Nanobody swaps against a bacterial DUF736 protein

The target is a bacterial DUF736 domain-containing protein.

Target sequence: MANIGTFTAQNNGFTGTVRTLTLNVKARFIPCDKSSEHAPDFRIQTLGGYDIGAAWQKISQAERPYLSVTLDDPSFPATLYARLIEEENGKHQLIWSRSKPSA

Starting nanobody, numbered sequentially along the chain: EVQLVESGGGLVQPGGSLTLSCAASGSTISNYILAWYRQAPGKKRELVAGIYSSGIPFYMDSVKGRFTISRDNAKNSVYLQMNSLRAEDTAVYYCAAYRSSSDDEKYWGQGTLVTVSS

Predicted structure:
Amino acid sequence: MANIGTFTAQNNGFTGTVRTLTLNVKARFIPCDKSSEHAPDFRIQTLGGYDIGAAWQKISQAERPYLSVTLDDPSFPATLYARLIEEENGKHQLIWSRSKPSA
Amino acid sequence: EVQLVESGGGLVQPGGSLTLSCAASGSTISNYILAWYRQAPGKKRELVAGIYSSGIPFYMDSVKGRFTISRDNAKNSVYLQMNSLRAEDTAVYYCAAYRSSSDDEKYWGQGTLVTVSS
Repeated sequence: MANIGTFTAQNNGFTGTVRTLTLNVKARFIPCDKSSEHAPDFRIQTLGGYDIGAAWQKISQAERPYLSVTLDDPSFPATLYARLIEEENGKHQLIWSRSKPSA
Repeated sequence: EVQLVESGGGLVQPGGSLTLSCAASGSTISNYILAWYRQAPGKKRELVAGIYSSGIPFYMDSVKGRFTISRDNAKNSVYLQMNSLRAEDTAVYYCAAYRSSSDDEKYWGQGTLVTVSS
């Protein structure tokens, strides 16, 4: 697992940067009104409005809340799976993992 | 150490409203994630709503639009405003606090019963 971003709260969502060896983009988590159980709680866009992912509110086995995140784009070799977790001082960290989480 | 005490539960008719409160003591809650869970008879405890230390709320689908979570760090408290109550909202409601950067510190209240019945 690796930290690929730091996000802070803005406008009822989150704003931050996704950074990997090949990515360095500013992004926003934008709240969505769910229309179904499978619909995301957040859409993830670059600052220019390009959709790059989505997030779902989940609870861990330890009964802790987190956002389950997918990032995807035609230029990616595979979907990036991550969790957004709150850390100290209101910072939220985007933690990448190789395995896809349960939907 | 955080100690949590819920209050505000009771009997209410369908369509009614109720405000739950959770008062914390022992430590300030300003850097905690706060949440409400509920457990109906014969069911697993489930998340209802939560609020990050940053103030961003989140809701499960079953309560979105009807329930509102808020926090007041100055009063060391978290609230759940419940509107348009339904029979399926009947449960014991628990307040929980987690320090997101802590290893295993999780705190739960004792619960407050909400009964929605005519």

All structures and outcomes here are computed predictions, not laboratory measurements.

What happens when the binder takes S53K and D103E? In CDR2, S53 hydrogen-bonds to target E86 through both backbone and side chain, while D103 in CDR3 only grazes target R64.

Prediction: The variant ranks lower, and the starting design remains the incumbent. No reliable pose emerges, so contacts cannot explain the result. Lysine may be too long for this spot, despite its complementary charge.

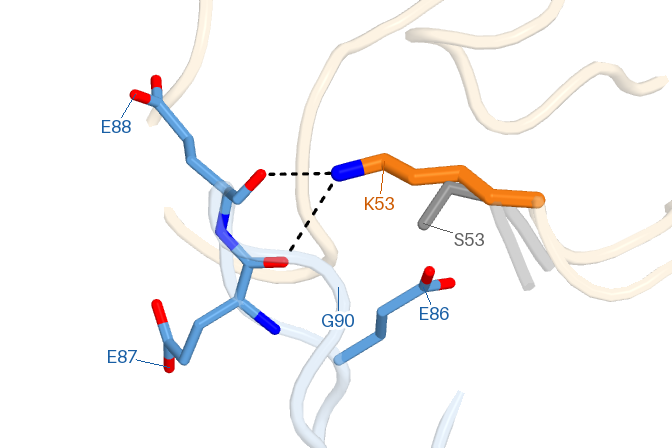
S53K beside target E86, E87 and E88, with the old side chain gray, the new one orange and target residues blue. Dashes in these pictures mark polar contacts in a single prediction; the text goes by what most predictions agree on, which may be fewer bonds.

How do S53Y and R99Q fare? They replace the serine bonded to target E86 and a CDR3 arginine that brushes target R64.

Prediction: The calculation disfavors the pair, which is dropped. The binder again cannot be placed with confidence, though crowding by the ring at position 53 is a plausible cause.

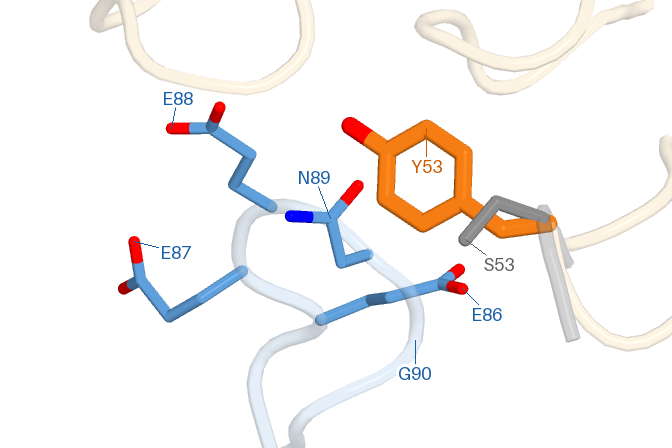
S53Y with the target stretch from E86 to G90.

What about I56P with Y98F? Binder I56 in CDR2 rests against target A9, N12 and F14, and Y98 in CDR3 against target R64 and P65.

Prediction: The modelled interface improves, and this becomes the incumbent. P56 keeps target N12 and F14, while F98 adds target E63 to its contacts. Binder I33 leaves target P65, and binder K106 loses its salt bridge to E63. Proline may stiffen CDR2, or the ring may sit better without its hydroxyl, but neither swap is tested alone.

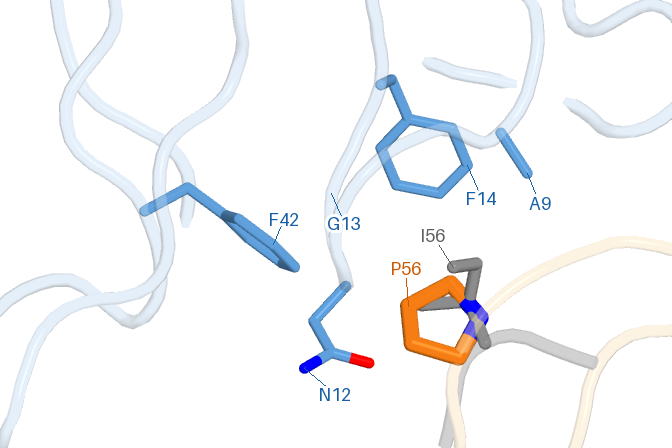
I56P near target A9, N12 and F14.

What follows from S101Y and K106I in CDR3? S101 lies against target E87, and K106 hydrogen-bonds to the backbone of target A62.

Prediction: The swaps are predicted to be damaging and are not kept. Y101 lies across target R64, P65, Y66 and I85, with hydrogen bonds to R64, R83 and E86, and I106 touches target E63 and R64. However, binder Y37 and F98 lose packing against E63, and binder Y52 loses its bond to target Q57. The new contacts may come at the expense of better ones.

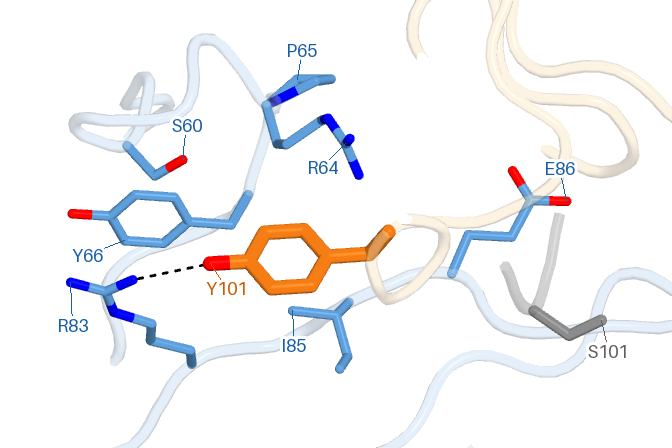
S101Y among target R64, Y66, R83 and I85, with the old binder laid onto the new pose.

How does the binder respond to S53R and S102Y? S53 bonds to target E86, whereas S102 in CDR3 has no lasting partner.

Prediction: This trial ranks far lower, and the incumbent stays. There is no dependable pose to inspect, but another large residue at position 53 fits the idea that space there is limited.

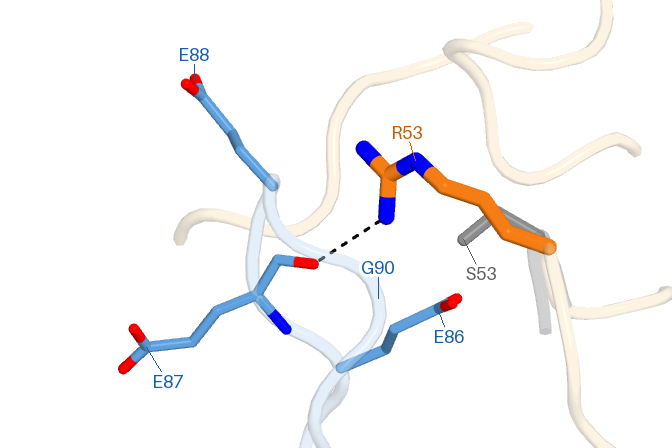
S53R beside target E86, E87 and E88.

What if P56I is paired with S102T? P56 sits against target N12 and F14, and S102 makes no consistent contact.

Prediction: The modelled interface deteriorates sharply, so both swaps are discarded. I56 adds target A9 and G13, and the T102 backbone bonds to target R64. Yet binder S54 loses its backbone bond to target E86, and binder F98 and W108 come away from target E63. Proline may matter more for loop shape than for its own contacts.

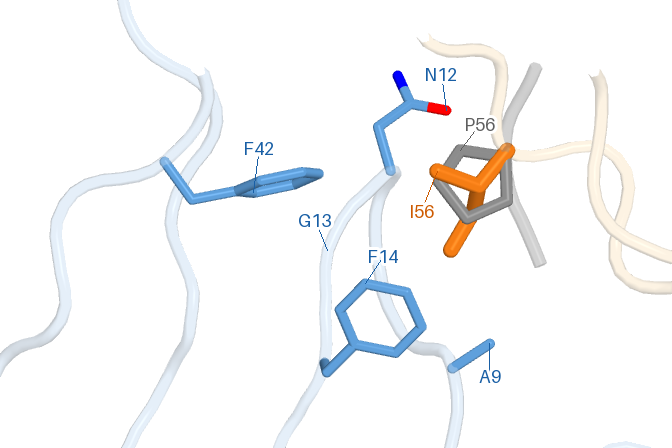
P56I with target A9, N12, G13 and F14.

What is the effect of N31S and S53A? N31 in CDR1 has no regular contact, and S53 offers its backbone and hydroxyl to target E86.

Prediction: The pair is predicted to be tolerated, ranking about level, and the incumbent is retained. S31 skims target E88, and A53 keeps the backbone bond to E86. The hydroxyl looks dispensable, suggesting that smallness counts for more here.

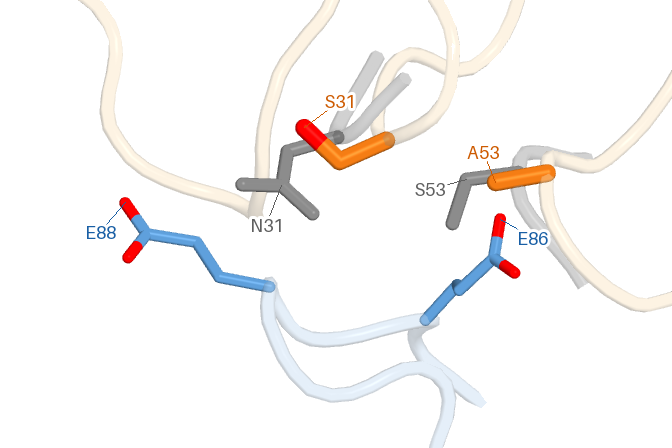
S53A and N31S with target E86 and E88.

Where do R99Y and S101G lead? In the incumbent, R99 bonds through its backbone to target R64 and forms a salt bridge with target E88, while S101 touches target E87.

Prediction: The calculation favors the pair, and both are carried forward. Y99 retains the backbone bond and hydrogen-bonds to E88, which G101 only just reaches. Binder I33 regains target P65, and binder D103 forms a salt bridge with R64. Glycine allows unusual backbone angles and may help CDR3 settle, although its share is not isolated.

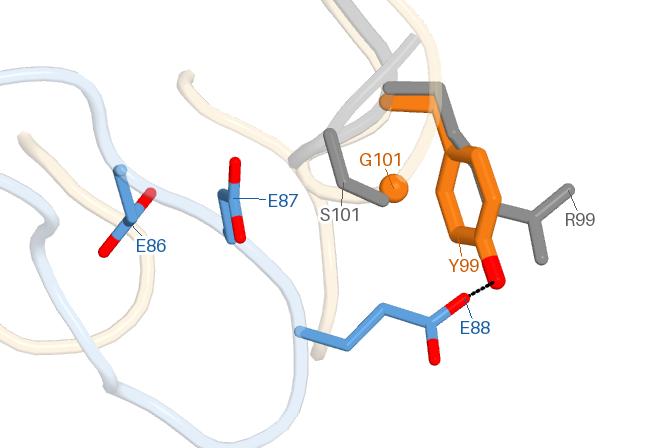
R99Y and S101G beside target E86, E87 and E88.

How do P56I and G101Y compare with this incumbent? P56 contacts target N12 and F14, and G101 is at the edge of target E88.

Prediction: They are predicted to destabilize the complex and are set aside. I56 adds target A9 and G13, and Y101 again spreads over target R64 to Y66 and I85. Binder S54 loses its hold on target E86, G90 and H92, which may outweigh those gains.

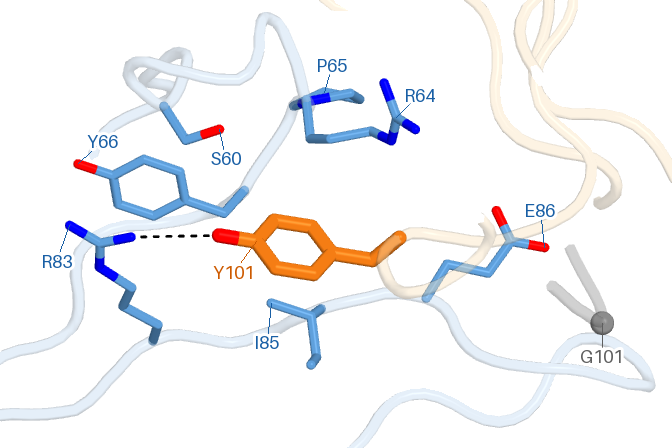
G101Y among target R64, Y66, R83 and I85, with the old binder overlaid on the new pose.

What do F58Y and G101P do? F58 in CDR2 lies against target Q57 and P65, while G101 has only a glancing contact with target E88.

Prediction: The variant is strongly disfavored, leaving the incumbent in place. Without a trustworthy pose, the cause is uncertain. The added hydroxyl may fit poorly, or proline may forbid a bend that CDR3 needs.

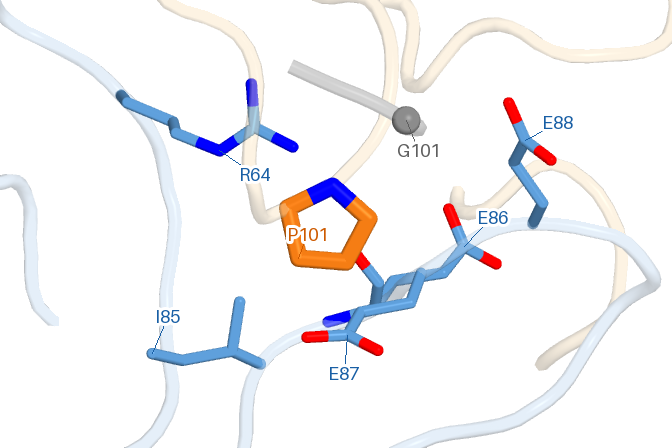
G101P near target R64 and I85 to E88, with the variant laid onto the earlier design's pose.

What comes of Y59F with Y99R? Binder Y59 in CDR2 has no persistent contact, and Y99 hydrogen-bonds to target R64 and E88.

Prediction: This design ranks higher and becomes the incumbent. F59 still has no steady partner, and R99 keeps only the backbone bond to R64. Binder I33 loses target P65, and binder D103 loses its salt bridge. The contacts do not explain the gain.

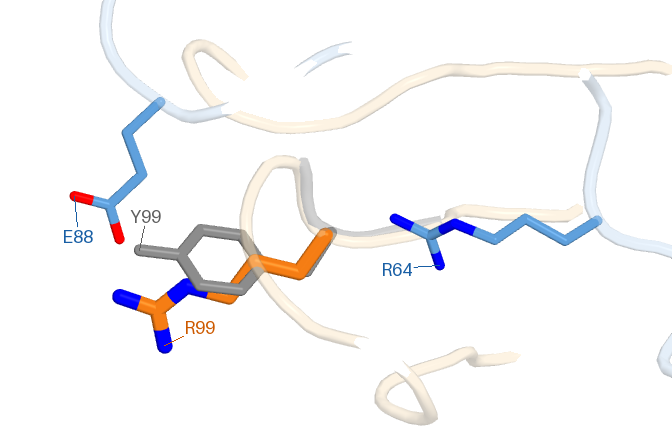
Y99R with target R64 and E88.

How does F98Y combine with G101Y? F98 nestles against target E63, R64 and P65, and G101 now shares a backbone-to-backbone hydrogen bond with target E86.

Prediction: The combination is predicted to be very damaging and is dropped. Y98 touches only R64. Y101 keeps the E86 bond and adds its earlier contacts, but salt bridges vanish between binder R45 and target E63, and between binder D61 and target K34. Accommodating the tyrosines may shift the framework.

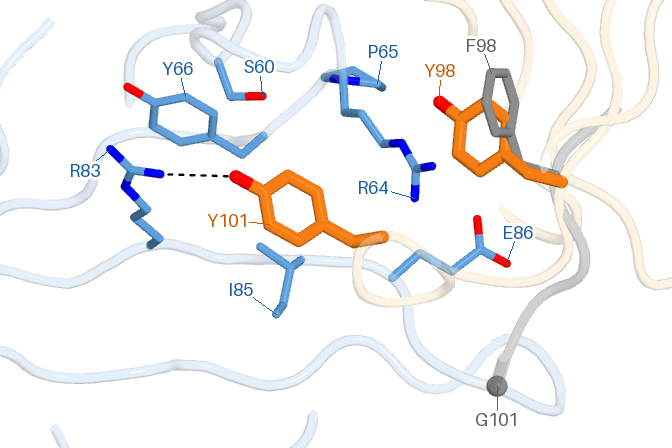
G101Y and F98Y near target R64, P65 and E86, with the old binder placed on the new pose.

What about N31R alongside G101Y? N31 lightly brushes target N89, and G101 pairs with the backbone of target E86.

Prediction: The variant ranks far below the incumbent, which stands. R31 remains just as marginal, while Y101 covers its usual patch plus target S60. Binder R45 and F98 lose their interactions with target E63, so displacement by the tyrosine seems the likelier cause.

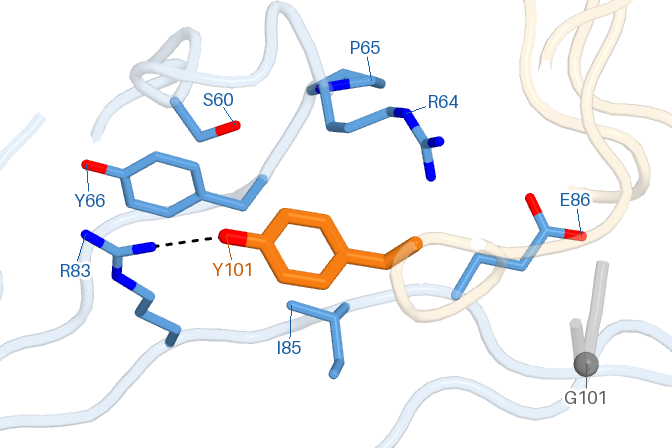
G101Y with target S60, R64, Y66 and I85, the old binder superimposed on the new pose.

How do P56I and G101Y behave now that the binder carries F59 and R99? P56 touches target N12 and F14, and G101 bonds to target E86.

Prediction: The calculation strongly disfavors them, and neither is kept. I56 adds target G13, and Y101 again bonds to target R83. Binder S54 loses target E86 and G90, and binder R45 loses its salt bridge, suggesting that both CDR2 and the framework are disturbed.

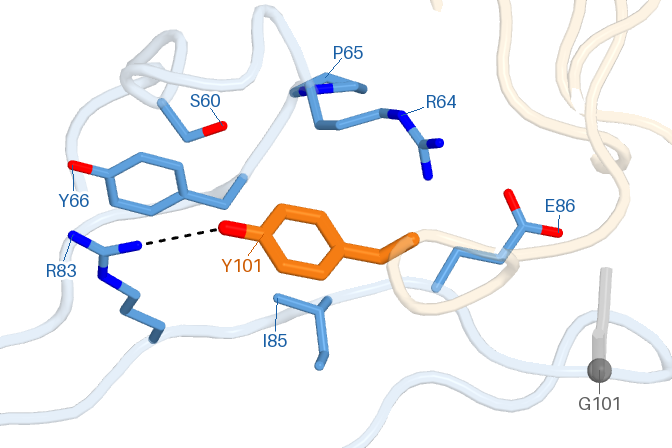
G101Y beside target R64, R83 and E86, with the old binder laid onto the new pose.

What happens with P56I and K106I? P56 meets target N12 and F14, and K106 bonds to the backbone of target A62.

Prediction: The swaps are predicted to destabilize the complex greatly, so the incumbent holds. I56 adds target A9 and G13, and I106 trades the hydrogen bond for contact with target E63. Binder S54 loses target E86, G90 and H92. Its bond to E86 disappears in every P56I trial, supporting a shaping role for proline.

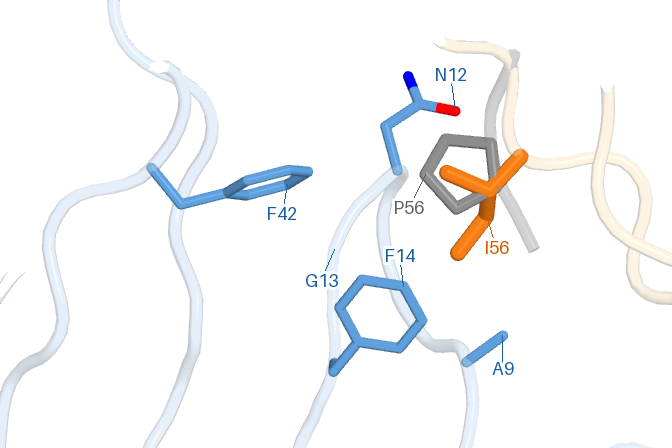
P56I beside target A9, N12, G13 and F14.

What results from S53A with G101Y? Both old residues hydrogen-bond to target E86.

Prediction: The modelled interface deteriorates markedly, and the swaps are discarded. Both backbone bonds to E86 survive, and Y101 occupies its familiar patch. However, binder F98 loses target E63, binder R99 its bond to target R64, and binder S100 its bond to E86. Since S53A is tolerated in an earlier pairing, tyrosine is the likelier burden.

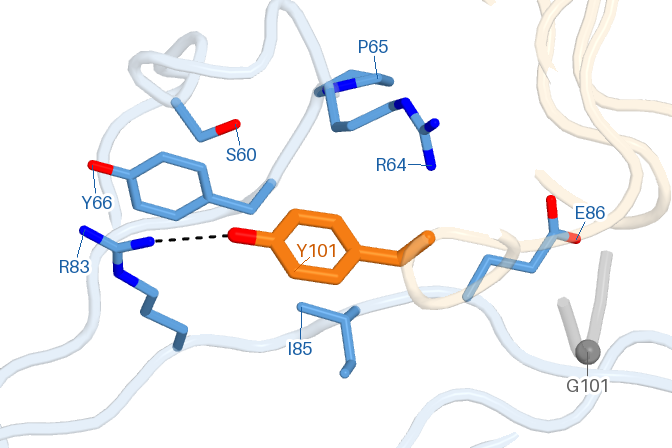
G101Y near target R64, P65, Y66 and E86, with the old binder overlaid on the new pose.

The best design overall comes from the Y59F and Y99R trial and differs from the start by I56P, Y59F, Y98F and S101G. It ranks far higher than the starting nanobody, and its interface is predicted with moderate confidence.

Final sequence: EVQLVESGGGLVQPGGSLTLSCAASGSTISNYILAWYRQAPGKKRELVAGIYSSGPPFFMDSVKGRFTISRDNAKNSVYLQMNSLRAEDTAVYYCAAFRSGSDDEKYWGQGTLVTVSS

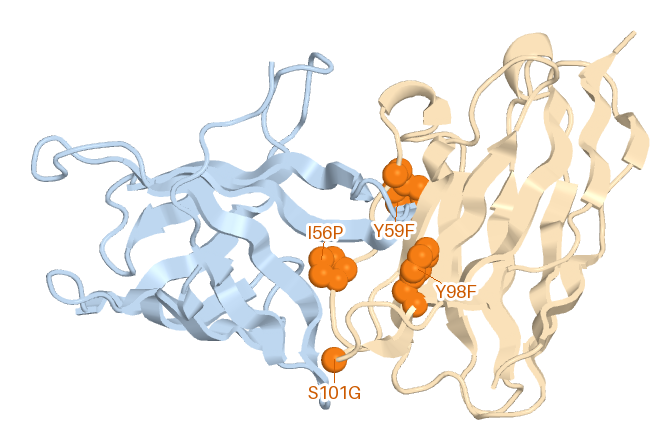
The final complex, with the target pale blue, the binder pale orange and side chains that differ from the start as orange spheres.

What does this target want from a binder? The predictions favor hydrogen bonds to target E86 from small binder residues: S53, S54, S100 and G101. They also favor a grip on target E63 to P65, with phenylalanine at binder position 98, the aromatic Y37, F58 and W108 around it, and R45 supplying a positive charge for E63. Binder Y52 and a proline at 56 cover target F14, while binder K106 bonds to the backbone of target A62.

The calculation disfavors variants with large residues at binder position 53, tyrosine or proline at 101, or isoleucine at 56 or 106, although each of these readings is inferred from paired swaps. Tyrosine at 101 offers the broadest lesson: a side chain can gain many modelled contacts while the design as a whole ranks lower, so what is lost elsewhere deserves equal attention.